Interviewer: How does a small protein grip a surface where exposed isoleucines and a tyrosine lie among serines and charged side chains? It has to cover the greasy parts without stranding the polar ones. That is the problem facing a 91-residue minibinder against the CRISPR-associated endoribonuclease Cas2 from Candidatus Lokiarchaeota archaeon.

The target sequence is: MFIITYDISNEKRLKNIAKICESYLIRVQKSVFEGDLTKSQLHILQEKLTKTMDKEEDSIIIYFVARASFKRKKAYGKNVEDPYLII

The starting binder is: MDLVALVKSIFKRAIREIPEIKNSKEAQELLNNYAEPVVDIVKYALKQGESVEEIKKTAKKQFKMAKRALKKKGFNVSAEKLKAAGFDLNQ

Predicted complex (target, then binder):
Amino acid sequence: MFIITYDISNEKRLKNIAKICESYLIRVQKSVFEGDLTKSQLHILQEKLTKTMDKEEDSIIIYFVARASFKRKKAYGKNVEDPYLII
Amino acid sequence: MDLVALVKSIFKRAIREIPEIKNSKEAQELLNNYAEPVVDIVKYALKQGESVEEIKKTAKKQFKMAKRALKKKGFNVSAEKLKAAGFDLNQ
Repeated sequence: MFIITYDISNEKRLKNIAKICESYLIRVQKSVFEGDLTKSQLHILQEKLTKTMDKEEDSIIIYFVARASFKRKKAYGKNVEDPYLII
Repeated sequence: MDLVALVKSIFKRAIREIPEIKNSKEAQELLNNYAEPVVDIVKYALKQGESVEEIKKTAKKQFKMAKRALKKKGFNVSAEKLKAAGFDLNQ
């Protein structure tokens, strides 16, 4: 199970980073995505993110969390899967 | 079998043959945006020597993400039509 969080300083890069993440993972907050990735998915995702980001202005963090630990996740309040999608 | 060509053909078939997608530029653009990541992943996995079965498992996950995105955008595409285009990769 992977968690990606980011802080992107430019609006165009922010939209592009979010669009890239949406192809692989589920959005759980505006700048937080989570889900399972194969080795090949992770490689291509990392490649696209690092090509898009500005390494001097932006921050992207990827956490690997064991499934047993992830099952202990607690969430409170509004659940945001994608702020641009309406169910 | 050429897995890259197979994956590309699945997306093209869905756009050409599924009315909810064929009749919507937004749905077509959404599927095209999901096609490129799948193609890149398949090319990389082949280069790494992954088996056909492993590569298909990964591609299925990407197809599920595309299907989920269509539903969230309100395109009510039946699972049967997506399966007929090849989204389940069961052949």

Designer: Binder helices 3 and 4 lie across that surface. Each round makes replacements in the baseline, the best binder so far. The structures and binding effects are a model's presumably sensible estimates, and none is a measurement.

Interviewer: We begin with I to V at position 21, I to A at position 55 and A to D at position 79, none in steady contact with the target. Does that favour binding or disfavour it?

Designer: The prediction disfavours it, so the baseline stays. The new residues make no steady contact either, leaving the loss unexplained, though the binder's own fold may suffer.

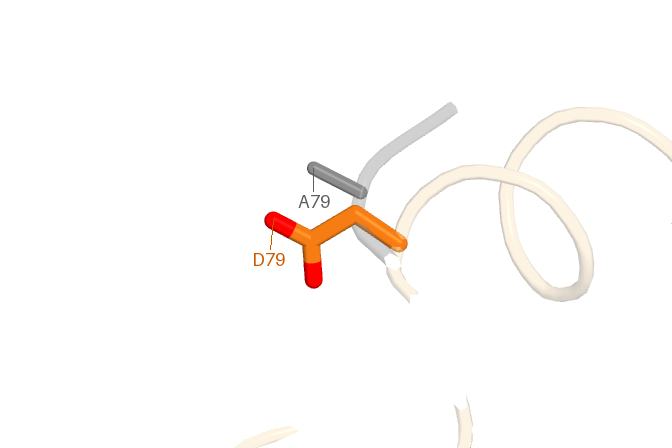
A to D at position 79, with the old side chain gray and the new orange; target residues, blue in close-ups, are too distant to appear. Only one of the repeated predictions is pictured each time, with dashes for its possible hydrogen bonds; some don't hold up in repeat predictions, and the text doesn't count them.

Interviewer: Next come D to I at position 40 and I to Y at position 41. D40 touches target I44 and forms a salt bridge with target K48, while I41 sits among target Y24, S40, Q41 and I44. What happens to binding?

Designer: Predicted binding weakens greatly, and the pair is dropped. No reliable pose emerges. A lost charge pair and crowding by tyrosine are both plausible causes.

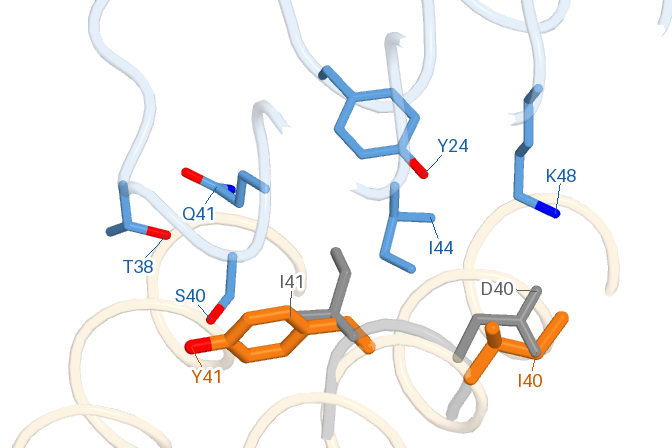
D to I at position 40 and I to Y at position 41, overlaid on the earlier pose beside target Y24, Q41, I44 and K48.

Interviewer: Binder K72 pairs with target E81. Is the variant with K to R at position 72 a stronger binder than the baseline?

Designer: No, it is predicted to be equivalent, so lysine stays. Arginine pairs with target D82 and touches target L85, apparently trading one salt bridge for another.

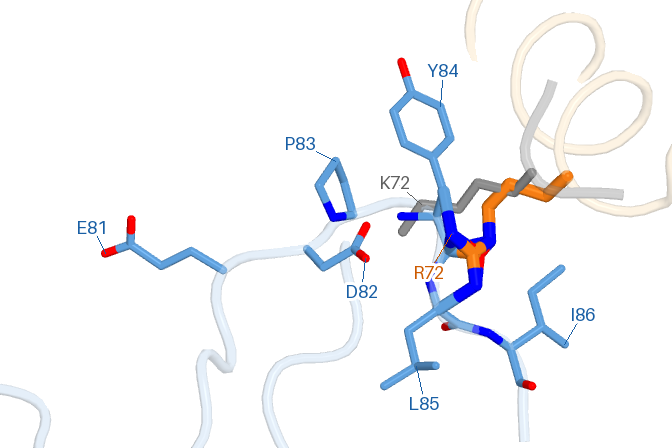
K to R at position 72, near target E81, D82 and L85.

Interviewer: Does K to H at position 72, replacing that same partner of target E81, favour binding or disfavour it?

Designer: Neither, the model suggests, and the baseline stands. Histidine rests against target I86 instead, so the salt bridge seems dispensable.

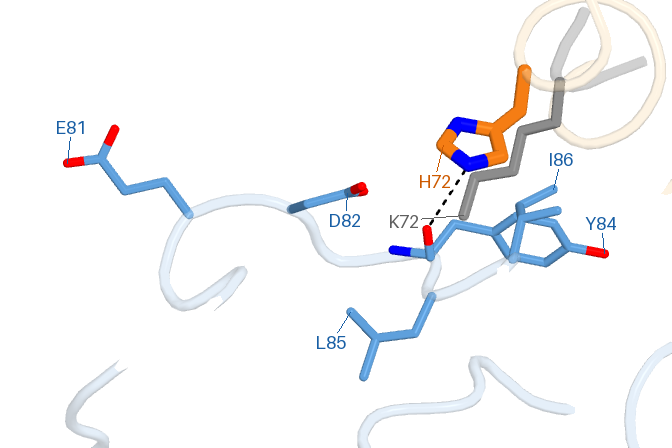
K to H at position 72, near target E81 and I86.

Interviewer: Binder P37 lies against target Y24. What does P to N at position 37 do?

Designer: It strengthens predicted binding and joins the baseline. Asparagine keeps that contact and adds a hydrogen bond to target K48. Binder K61 now reaches target T38 and Q41, while binder N33 leaves target K19. The new bond may help, as may relieving helix 3 of a proline, which cannot donate a backbone hydrogen bond.

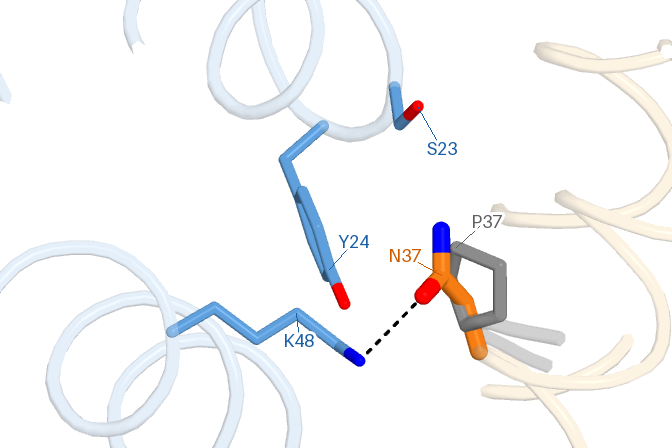
P to N at position 37, with target S23, Y24 and K48.

Interviewer: Now take Y to R at position 44, E to N at position 50 and K to L at position 72. In this baseline, Y44 covers target S40 and H43, E50 hydrogen-bonds to target S40, and K72 pairs with target E22. Is this variant stronger?

Designer: No, it is predicted to be far weaker and is discarded. Its placement is uncertain. Losing the aromatic cover could matter, but the three effects cannot be separated.

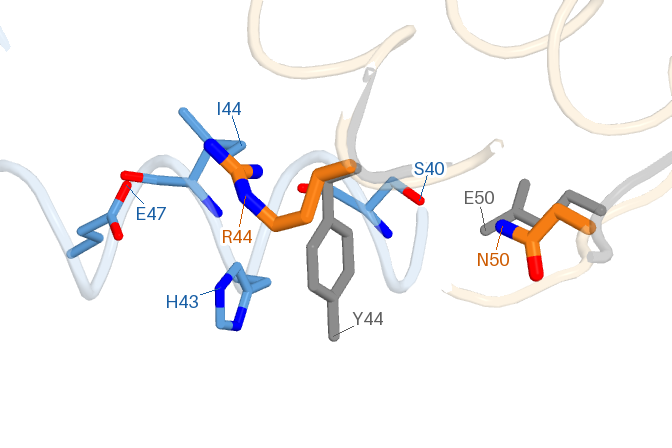
Y to R at position 44 and E to N at position 50, overlaid on the earlier pose near target S40, H43 and I44.

Interviewer: Consider Y to H at position 34, R to Y at position 68 and A to V at position 69. Y34 touches target S23, R68 touches target I26, and A69 has no steady partner. Is binding favoured or disfavoured?

Designer: Favoured in the prediction, and all three carry forward. H34 still meets target S23, Y68 spans target I26 and I86, and V69 grazes target E22. Binder N37 also gains a hydrogen bond to target S23. An aromatic ring should suit two exposed isoleucines, though no replacement can take sole credit.

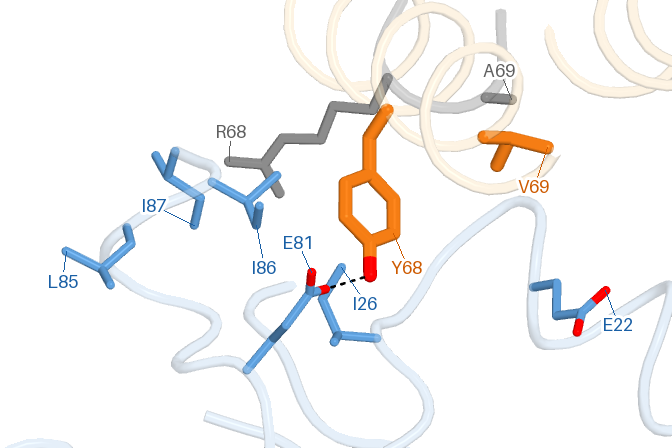
R to Y at position 68 and A to V at position 69, with target E22, I26 and I86.

Interviewer: What do D to W at position 40 and K to I at position 61 do? D40 still touches target I44 and pairs with target K48, and K61 leans on target T38.

Designer: They sharply weaken modelled binding, so neither stays. The model cannot place this variant with confidence. Removing the aspartate is again a suspect, but again it has company.

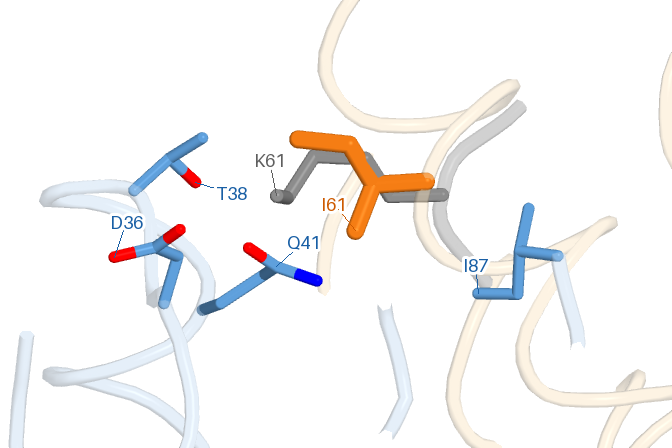
K to I at position 61, near target D36, T38 and Q41.

Interviewer: Then come Y to Q at position 44 and Q to M at position 62. Y44 covers target S40, H43 and I44, while Q62 only brushes target S23, Y24 and Q41. Is this a stronger binder?

Designer: No, it is computed to be much weaker, and the baseline holds. Q44 reaches the same three residues, and M62 lies against target S23 and Y24. Binder positions 37, 40 and 41 each lose a contact, although others appear. Perhaps glutamine cannot match a ring's broad surface, but this pair alone cannot establish that.

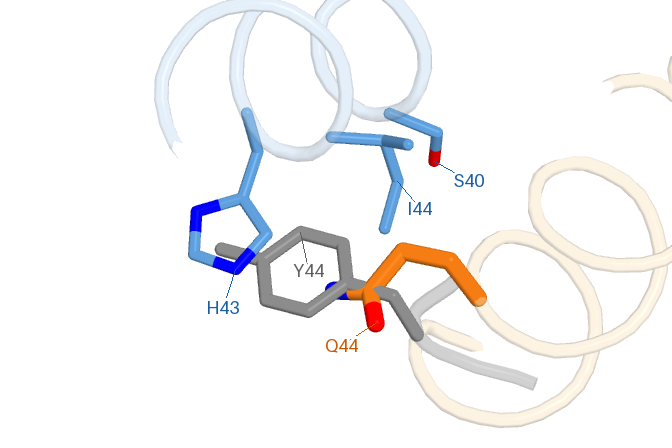
Y to Q at position 44, with target S40, H43 and I44.

Interviewer: How about N to V at position 37 with Q to K at position 62? N37 hydrogen-bonds to target S23 and K48 and touches target Y24, and Q62 has those same light contacts. Is binding favoured?

Designer: It is heavily disfavoured in the model, and both are rejected. There is no trustworthy pose to inspect. Valine cannot make asparagine's side-chain hydrogen bonds, and lysine might bury an unpaired charge.

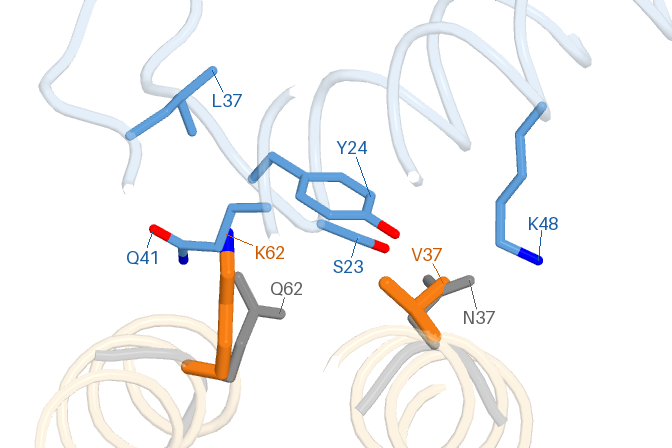
N to V at position 37 and Q to K at position 62, overlaid on the earlier pose beside target S23, Y24, Q41 and K48.

Interviewer: Next are I to T at position 41, Y to G at position 44 and M to Y at position 65. I41 and Y44 share target S40 and I44, among other contacts, and M65 lies along target residues 23 to 26. What happens to binding?

Designer: It is expected to fall steeply, so the baseline is unchanged. No dependable arrangement appears. Threonine and glycine remove nonpolar surface, glycine can loosen a helix, and tyrosine may not fit where methionine does.

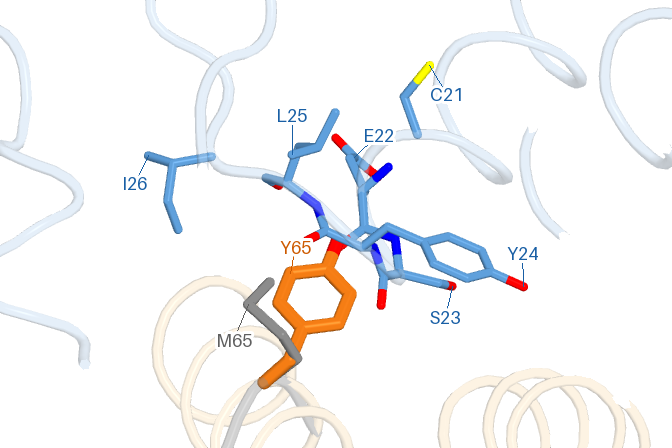
M to Y at position 65, overlaid on the earlier pose near target S23, Y24, L25 and I26.

Interviewer: Binder H34 touches target S23, and binder K71 has no steady target contact. With H to A at position 34 and K to D at position 71, is the binder stronger?

Designer: Yes, stronger by prediction, and it becomes the baseline. Neither new residue holds the target. Binder N37 gains a hydrogen bond to target Y24 and loses some packing against target K48. The contacts do not clearly explain the gain.

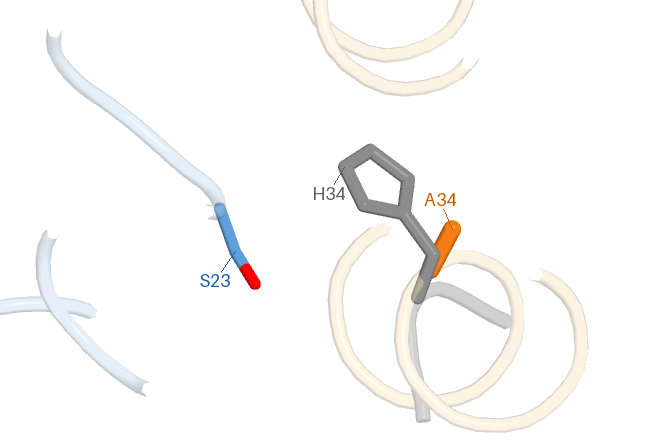
H to A at position 34, beside target S23.

Interviewer: Now I to V at position 41 comes with Q to M at position 62. I41 sits among target Y24, S40, Q41 and I44. Q62 currently touches target Y24 and hydrogen-bonds to the target's Q41 and S23 backbone. Does this favour binding or disfavour it?

Designer: It favours predicted binding, and both are kept. V41 retains all four partners, and M62 rests against target Y24 and Q41. Binder N33 regains target K19, while some contacts with target T38 and I44 go. The two nonpolar side chains may fit better together. Since M62 is acceptable here, the earlier loss with it points more towards glutamine at position 44, although the surrounding sequence differs.

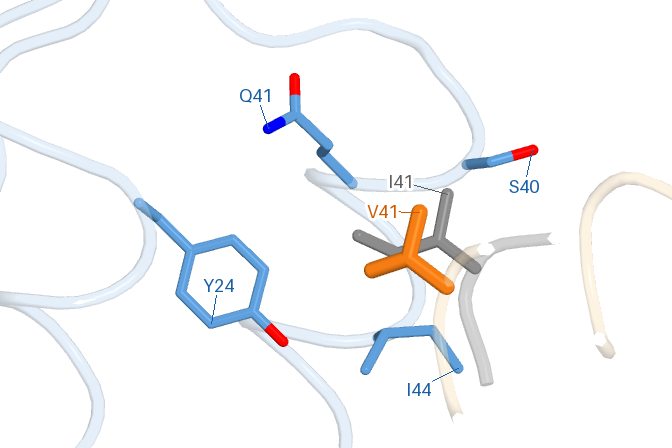
I to V at position 41, among target Y24, S40, Q41 and I44.

Interviewer: What do E to A at position 50 and K to F at position 61 do? E50 hydrogen-bonds to target S40, and K61 skims target D36 and Q41.

Designer: They weaken computed binding and are left behind. A50 loses the bond, F61 meets target I87, and binder T58 slips off target T38. The new greasy contact presumably fails to repay those losses.

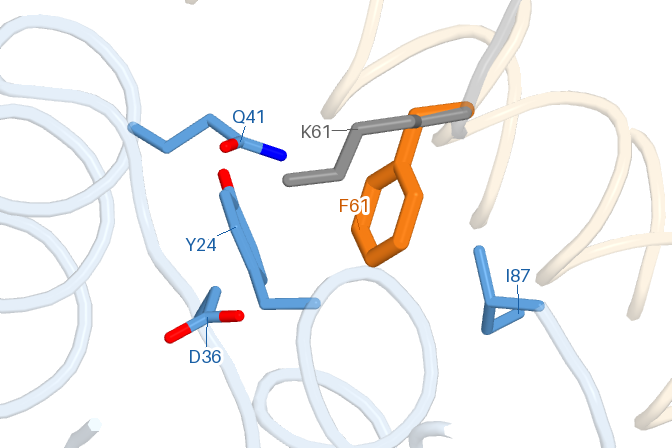
K to F at position 61, with target D36, Q41 and I87.

Interviewer: Take N to Y at position 33 and M to V at position 65. N33 hydrogen-bonds to the target's K19 backbone and S23, and M65 touches target S23, L25, I26 and I87. Is this variant stronger?

Designer: No, about equal in the model, so it is not adopted. Y33 lies against target K19 and I20, and V65 against target S23 and Y24. Fresh packing may offset what is lost.

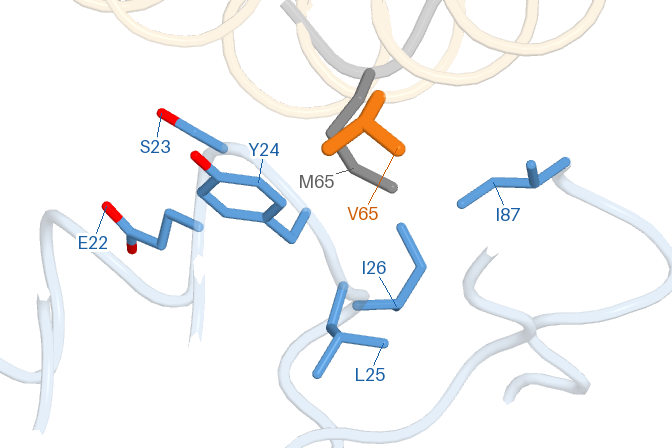
M to V at position 65, near target S23, Y24, I26 and I87.

Interviewer: And E to H at position 50 with K to R at position 64? E50 bonds to target S40, and K64 just reaches target I87. Is binding favoured or disfavoured?

Designer: Neither, it seems from the prediction, and the baseline remains. Both new residues only graze those same partners, while binder K61 gains hydrogen bonds to the target's D36 backbone and Q41. Either those compensate, or the bond from E50 matters little.

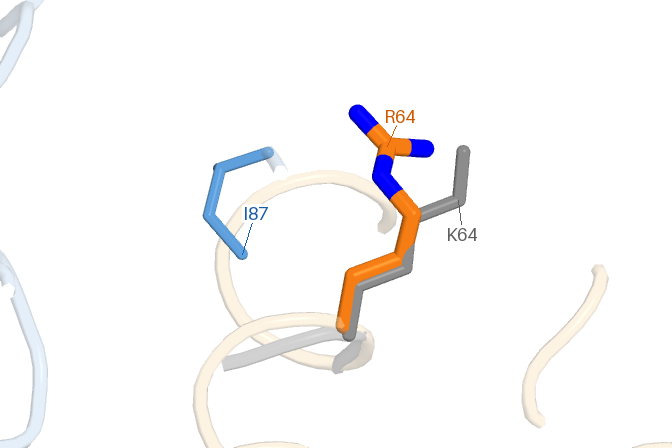
K to R at position 64, beside target I87.

Interviewer: Which design comes out best overall?

Designer: The one from round thirteen, predicted to bind far better than the start. It carries A34, N37, V41, M62, Y68, V69 and D71, and its interface is modelled with confidence.

Its sequence is: MDLVALVKSIFKRAIREIPEIKNSKEAQELLNNAAENVVDVVKYALKQGESVEEIKKTAKKMFKMAKYVLDKKGFNVSAEKLKAAGFDLNQ

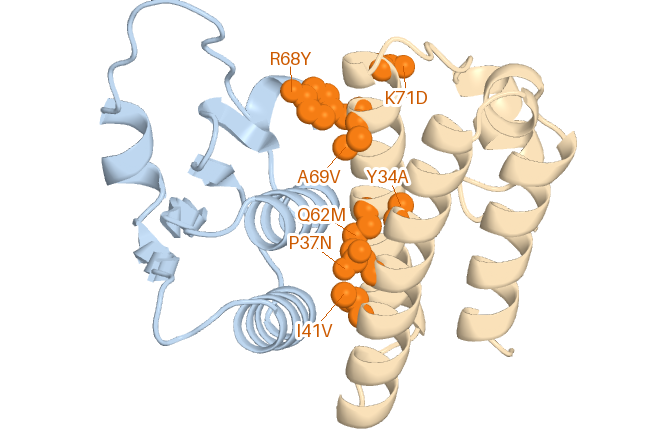
The whole final complex, with the target pale blue, the binder pale orange and side chains that differ from the start as orange spheres.

Interviewer: So what does this target want from a binder?

Designer: The predictions favour a nonpolar centre with well-matched polar neighbours. The clearest evidence is for asparagine at binder position 37, the only gain from a lone replacement, which ends up hydrogen-bonding to target S23, Y24 and K48. Beside it, they favour keeping aspartate at position 40 opposite target K48.

In the centre, they favour compact valine at position 41 together with flexible methionine at position 62, both against target Y24 and Q41. Tyrosines flank them, with binder Y44 over target S40, H43 and I44, and binder Y68 over target I26 and I86. Binder positions 33, 50, 64, 65 and 72 tolerate some change, and position 34 needs no large side chain.

The predictions argue against proline or valine at position 37, greasy replacements for D40, tyrosine or threonine at position 41, lysine at position 62 and removing the ring at position 44. Most of those warnings come from combined replacements, so each is an inference about where the trouble lies.